Student: How does an antibody grip a surface where greasy methionine, leucine and phenylalanine side chains lie among charged glutamates? That is the problem posed by this DUF7006 family protein from Enterococcus casseliflavus.

The target sequence: MIEIVNNDVFDNAEAYFEYFDKKCVELGKYERNYKVVEEIKKICGEMLEAINAITPDTFFNSVSKILGYDARLQILIEMANEFPMLSSEQVIELSRKEYKSYSKELCGYFLKDVVPHSLYFSVN

The starting antibody Fv: VH: DVQLQESGPSLVKPSQTLSLTCSVTGDSVTSRAWSWIRKFPGNRLEYMGYVLRSGITFYNPSLKSRISITRDTSKNQYYLDLNSVTTEDTATYYCANLSGEYWGQGTLVTVSA VL: DIVLTQSPATLSVTPGNSVSLSCRASQSIDDALHWYQQKSHESPRLLIKAANELDSGIPSRFSGSGSGTDFTLSINSVETEDFGMYFCQQILDSPFTFGGGTKLEIK

Predicted structure:
């Protein structure tokens, strides 16, 4: 079971990535979103690599990376949905800037909140 | 259709916390991103911050750590808390969705001793 | 922060005439600009998205133009219900700042 920042709970990694495949299909109906779709796929690939690289010695660092990738995906998708009048380049840049602001906050609470954070996720 | 309504005190004393509620009808509070915006005397608008559908929040740096935006799904509401207010925080406060399609009526909050 | 400067501060017009309102950004914001109308005792209403796209239900007498740093809201044949404040907002970079507003009033 994979728990993520946006309160969604998935049975396994395959279900999690299928969710983003569906989001890519929906966004890809419009040419202006093609670069957003490419960015989602890139982040998902990097996330999968981080998941596959987990060892007992790297556990906390790997979880931190995975939570960061999840946050990047959620912010990107939400910005694309909220600002359909903006180009893919504008949406990606807006989401990147907002993630930087979020990641500074996350660093402040990372070690204190990572484990409890996963306990509060729920499916919406 | 989506409707937003601000509620809360109209008068707050300096150094206290200003707490406002936005009641959302016609949509779930978790289905959109929501913002707080205020209008000062003299018609200057300031974008205060927003909360994404995921619960992630973003705040105007000018408000530093004084601002907090939270939600209550069971009441279908979201909230503004602004700490340590001064007379310079006197303004009309609006709730709105992130894209600016829907706005509440606005509520005037006066900060005065 | 990106600063938006609106001019003129006040614009007096006789109904039936056309007007143009200016918004100038402190740096290029491409087309990432919204326009709002706020009538007396009402909340802001979104008019124009991304410089030139009319929001649903907005009369066609409103139009927006410009990109980069210079933007214009045009009202063709002003009607009595159009009087009030007009604000621009940039949506390129947080915080999503507003201009100082232009008051459109009856001449």
């Amino acid at each position: 079971m994979i728990e993520i920042v946006n309160n969604d709970v998935f049975d396994n990694a395959e279900a999690y990535f299928e969710y983003f495949d569906k989001k890519c299909v929906e966004l890809g109906k419009y040419e202006r979103n093609y670069k957003v779709v490419e960015e989602i796929k890139k982040i998902c690939g990097e996330m999968l690599e981080a998941i596959n690289a987990i060892t007992p010695d790297t556990f906390f660092n790997s979880v931190s990376k995975i939570l960061g990738y999840d946050a990047r995906l959620q912010i990107l998708i939400e910005m694309a949905n909220e600002f359909p009048m903006l180009s893919s380049e504008q949406v990606i840049e807006l989401s990147r800037k907002e993630y930087k602001s979020y990641s500074k906050e996350l660093c402040g609470y990372f070690l204190k909140d990572v484990v409890p954070h996963s306990l509060y996720f729920s499916v919406n | 259709d989506v409707q937003l309504q601000e509620s809360g005190p109209s008068l707050v004393k300096p150094s206290q916390t200003l707490s406002l509620t936005c009641s959302v009808t016609g949509d779930s509070v978790t289905s959109r991103a929501w913002s707080w915006i205020r209008k000062f005397p003299g018609n200057r608008l300031e974008y205060m911050g927003y909360v994404l559908r995921s619960g992630i929040t973003f705040y105007n740096p000018s408000l530093k750590s004084r601002i907090s935006i939270t939600r209550d799904t069971s009441k279908n509401q979201y909230y503004l808390d602004l700490n340590s207010v001064t007379t310079e925080d006197t303004a009309t406060y609006y709730c709105a969705n992130l894209s600016g399609e829907y706005w509440g009526q606005g509520t005037l909050v006066t900060v005065s001793a | 922060d990106i600063v938006l400067t609106q001019s003129p501060a006040t614009l007096s017009v006789t109904p039936g005439n056309s007007v143009s309102l200016s918004c100038r950004a402190s740096q290029s914001i491409d087309d990432a600009l919204h326009w709002y109308q706020q009538k007396s005792h009402e909340s802001p209403r979104l008019l124009i998205k991304a410089a030139n796209e009319l929001d649903s239900g907005i009369p066609s007498r409103f139009s927006g133009s410009g990109s980069g740093t210079d933007f214009t809201l045009s009202i063709n044949s002003v009607e009595t219900e159009d009087f009030g404040m007009y604000f621009c907002q940039q949506i390129l970079d947080s915080p999503f700042t507003f201009g100082g507003g232009t008051k459109l009033e009856i001449k």

Tutor: It has to cover the nonpolar patches while leaving the charges a partner or access to water. All structures and binding effects here are computed, not measured. Numbering is sequential along each chain, with H: for heavy, L: for light and no prefix for the target.

Student: In the first round, is binding preserved with H:R53->Q + L:D31->N?

Tutor: Preserved and improved, the prediction says, so this becomes the working design. H:Q53 in CDR-H2 keeps arginine's packing and backbone hydrogen bond with E78, and L:N31 in CDR-L1 still hydrogen-bonds to Q90. H:I56 gains contact with A71. Neither charge seems needed for those bonds, though the round cannot apportion the credit.

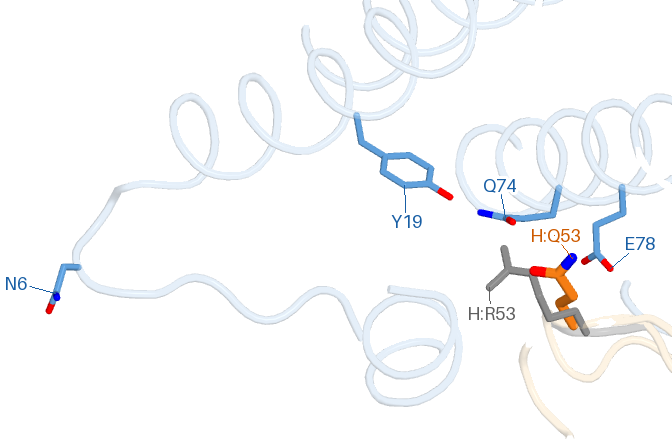
H:R53->Q near N6, Y19, Q74 and E78, with the old side chain gray, the new one orange and target residues blue. Here and below, any dashes link polar atoms that lie close in one sampled model; the discussion ignores those that don't recur across predictions.

Student: What happens to affinity with H:Y50->F + L:L92->N?

Tutor: Predicted affinity rises, and both are kept. Without its hydroxyl, H:F50 loses the hydrogen bond to E98 and only grazes it and M79. Position L:92 in CDR-L3 stays peripheral, brushing L94 and K97 instead of Q90 and L94. L:S94 gains a backbone hydrogen bond to E98, which may compensate.

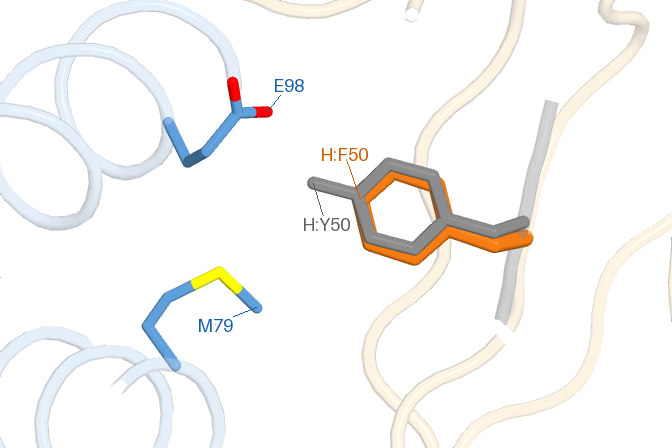
H:Y50->F beside M79 and E98.

Student: Does L:S94->T bring stronger binding than the working design?

Tutor: Yes, stronger binding is predicted, and it carries forward. Serine's hydrogen bonds to E98 disappear, and threonine just skims L94 and E98. H:F50 now packs against M79 and E98, while H:L52 loses M79 and H:F58 loses I75 and Y102. The added methyl may shift the packing, but these contacts don't clearly explain the gain.

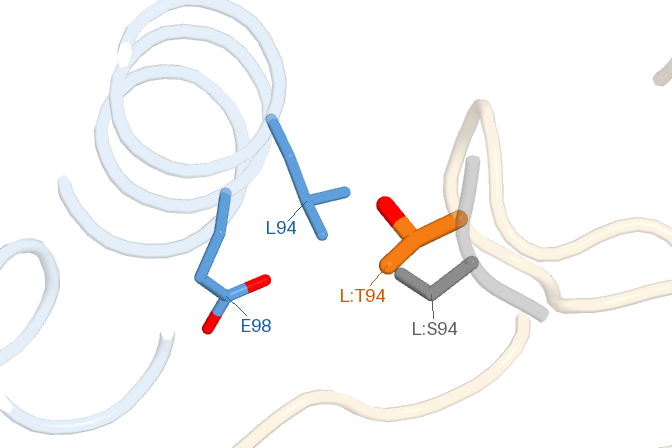
L:S94->T beside L94 and E98.

Student: Briefly: H:L98->A + L:I91->V and binding?

Tutor: The pair impairs it in the model and is dropped. L:V91 still meets F83 and L86, but alanine at H:98 in CDR-H3 no longer reaches F83. New hydrogen bonds form around E82, while CDR-H2 loses contacts with A71, Q74 and E78. Extra polar bonds apparently cannot offset the lost packing.

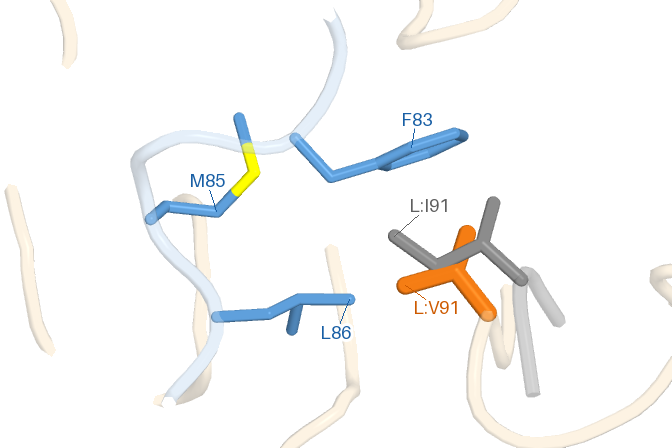
L:I91->V near F83, M85 and L86.

Student: Does binding survive H:S54->R + L:N31->T?

Tutor: It is predicted to be reduced, so neither stays. Serine hydrogen-bonds to E78 through side chain and backbone; arginine trades that for a salt bridge with D70 and a backbone bond to Q74. L:T31 keeps the bond to Q90. Losing E78 is a plausible cause, though threonine may contribute.

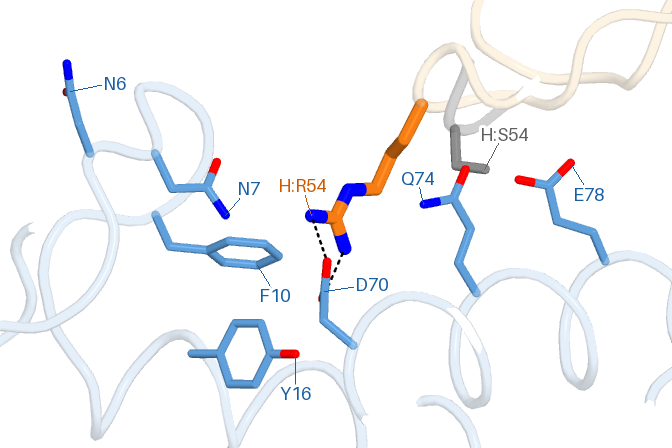
H:S54->R amid N6, N7, F10, Y16, D70, Q74 and E78.

Student: How does affinity respond to H:G55->L + L:T94->V?

Tutor: Computed affinity rises, and the working design takes both. H:L55 brushes N6, where glycine had no steady contact. L:V94 swaps a hydroxyl for a methyl and lightly touches K97 and S101 as well as L94 and E98. H:F58 moves from E98 to S101, and L:N92 gains a backbone hydrogen bond to K97 as L:D93 loses its salt bridge there. The benefit may lie in this resettling.

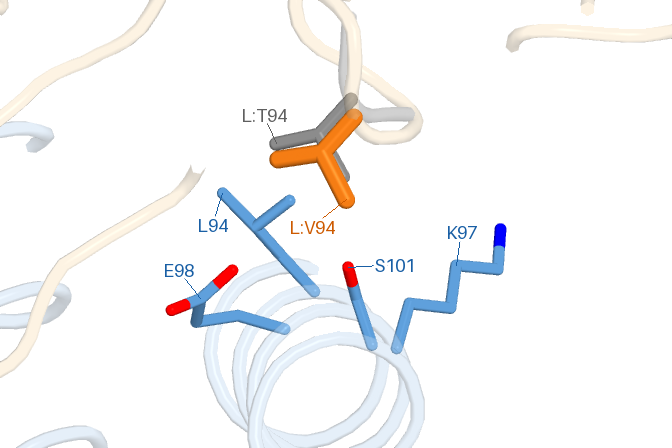
L:T94->V near L94, K97, E98 and S101.

Student: Does H:S99->T strengthen binding?

Tutor: No; predicted binding roughly matches the working design, which stays unchanged. Threonine packs against E82 and F83, which serine only grazed, but closer contact at this CDR-H3 position brings no evident benefit.

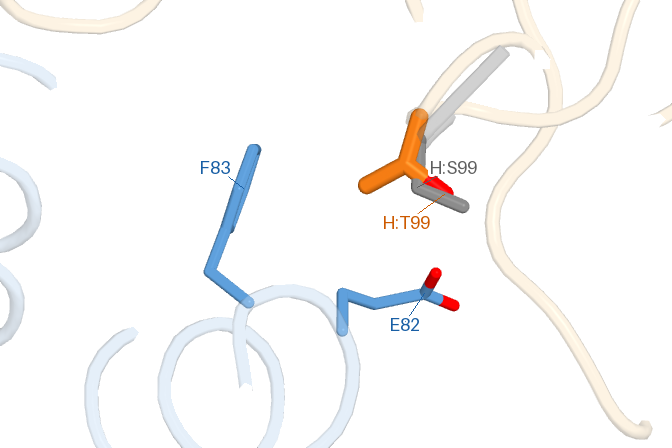
H:S99->T beside E82 and F83.

Student: And the effect of H:F50->M + L:V94->Y?

Tutor: Predicted binding is severely impaired, and the pair is discarded. No reliable complex emerges, so the new contacts are unknown. Methionine removes the ring that lay against M79 and E98, and tyrosine may crowd the space beside K97 and S101. Either could be responsible.

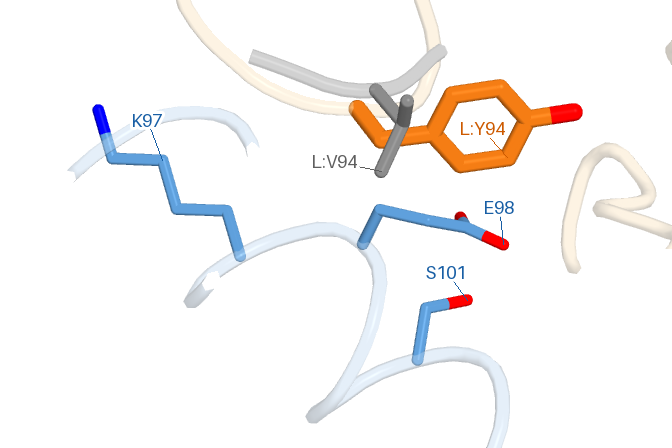
L:V94->Y laid onto the earlier design's pose, with K97, E98 and S101.

Student: Is binding preserved with H:I56->L + H:L98->M?

Tutor: No, the model has it reduced, so we keep the working design. H:L56 touches A71, I75 and Y102 just as isoleucine does, and H:M98 adds M79 to its contacts with E82 and F83. The contacts leave the loss unexplained.

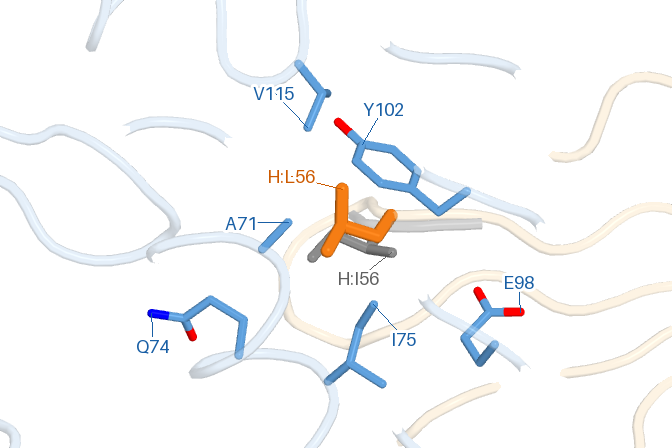
H:I56->L among A71, Q74, I75, E98, Y102 and V115.

Student: What does H:L52->G do to affinity?

Tutor: Predicted affinity falls sharply, and the variant, which cannot be placed with confidence, is set aside. Leucine rests against I75 and E78. Glycine probably leaves a gap there and may loosen CDR-H2.

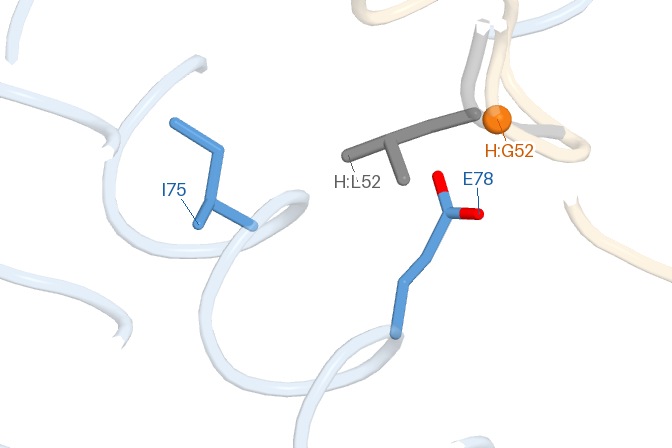
H:L52->G laid onto the earlier design's pose, with I75 and E78.

Student: Does L:N31->D give stronger binding?

Tutor: No, predicted binding weakens greatly, so asparagine stays. It hydrogen-bonds to Q90, whereas the variant has no dependable binding mode. A negative charge near M85 and L86 might be costly, but the starting antibody makes that Q90 bond with aspartate, so the severity probably depends on the other substitutions made since.

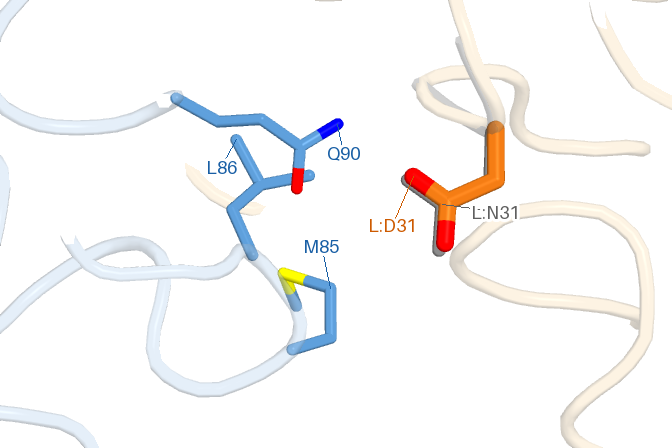
L:N31->D laid onto the earlier design's pose, with M85, L86 and Q90.

Student: In short, L:A50->I + L:D93->W?

Tutor: They badly impair computed binding and are not kept. L:A50 in CDR-L2 lies against M85, and L:D93 against K97. Both replacements are bulkier and might not fit, but the variant's placement is too uncertain to tell.

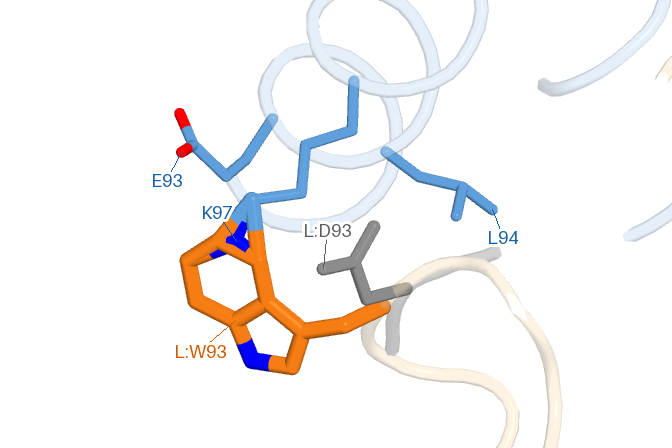
L:D93->W with target residues E93, L94 and K97.

Student: Is binding maintained with H:S54->R + L:D93->I?

Tutor: No, it is predicted to be much reduced, and we leave both behind. The antibody sits differently: L:I93 meets P56 instead of K97, while H:R54 pairs with D70, makes a backbone hydrogen bond to N7 and still touches Q74. As before, arginine gives up E78, though its share of the loss is unclear.

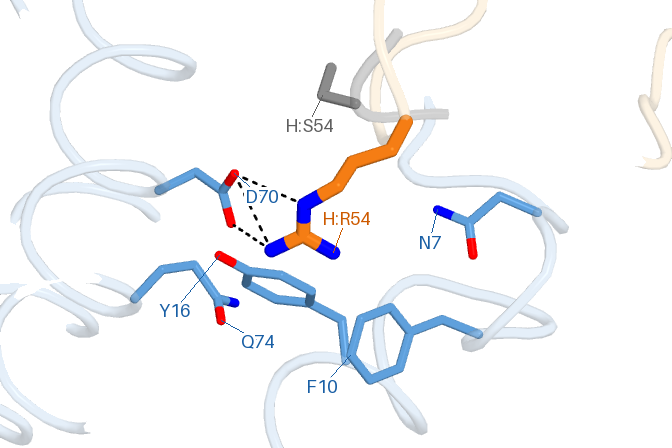
H:S54->R with the old binder laid onto the new pose, near N7, F10, Y16, D70 and Q74.

Student: What happens to affinity with H:A33->G + H:L98->M?

Tutor: Predicted affinity holds about steady, and the working design stands. H:G33 in CDR-H1 keeps the backbone hydrogen bond to E82 but loses alanine's packing, and H:M98 again adds M79. This hints that H:I56->L caused the earlier loss, unless glycine is compensating for methionine here.

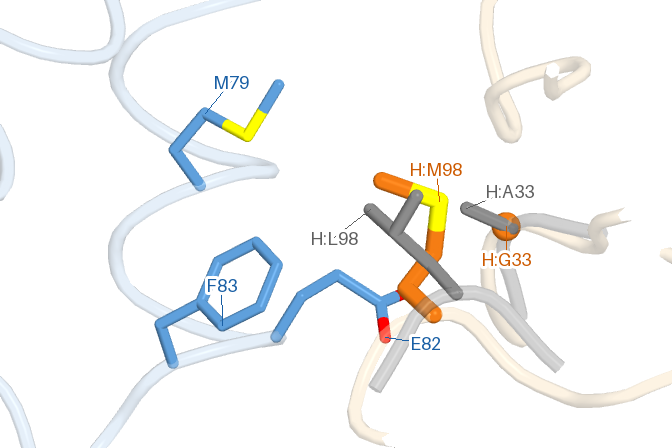
H:L98->M + H:A33->G near M79, E82 and F83.

Student: Which design comes out best overall?

Tutor: The one from round six, with a confidently modelled interface and far better predicted binding than the start. It carries H:Y50->F + H:R53->Q + H:G55->L + L:D31->N + L:L92->N + L:S94->V.

Its sequence: VH: DVQLQESGPSLVKPSQTLSLTCSVTGDSVTSRAWSWIRKFPGNRLEYMGFVLQSLITFYNPSLKSRISITRDTSKNQYYLDLNSVTTEDTATYYCANLSGEYWGQGTLVTVSA VL: DIVLTQSPATLSVTPGNSVSLSCRASQSIDNALHWYQQKSHESPRLLIKAANELDSGIPSRFSGSGSGTDFTLSINSVETEDFGMYFCQQINDVPFTFGGGTKLEIK

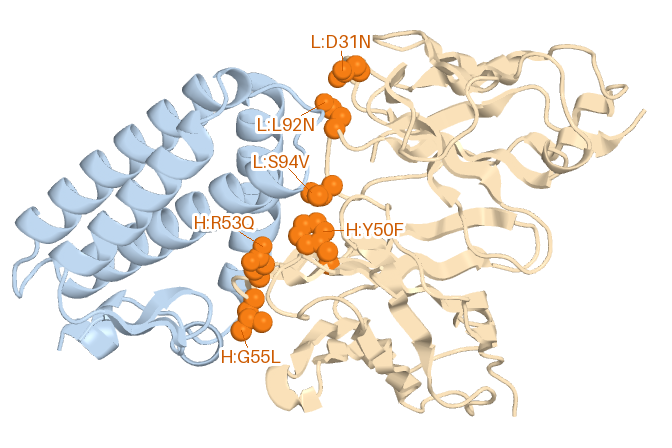
The whole final complex, with the target pale blue, the binder pale orange and side chains that differ from the start as orange spheres.

Student: So what does this target want from a binder?

Tutor: The predictions favor nonpolar cover: H:L52 and H:I56 over I75, H:F50 against M79, H:L98, L:I91 and L:F96 around F83, and small L:A50 at M85. They favor neutral hydrogen-bonding partners, with H:S54 and the H:Q53 backbone at E78, the H:33 backbone at E82 and L:N31 at Q90. Near E98, a compact branched side chain at L:94 does well without serine's hydrogen bonds.

The clearest things to avoid are glycine at H:52 and, in this design, aspartate at L:31. Arginine at H:54, shrinking H:98 and L:91, leucine at H:56, methionine at H:50, and large hydrophobic replacements at L:50, L:93 or L:94 are also suspect, though each appears only in a pair. An added salt bridge or hydrogen bond does not by itself promise better predicted binding.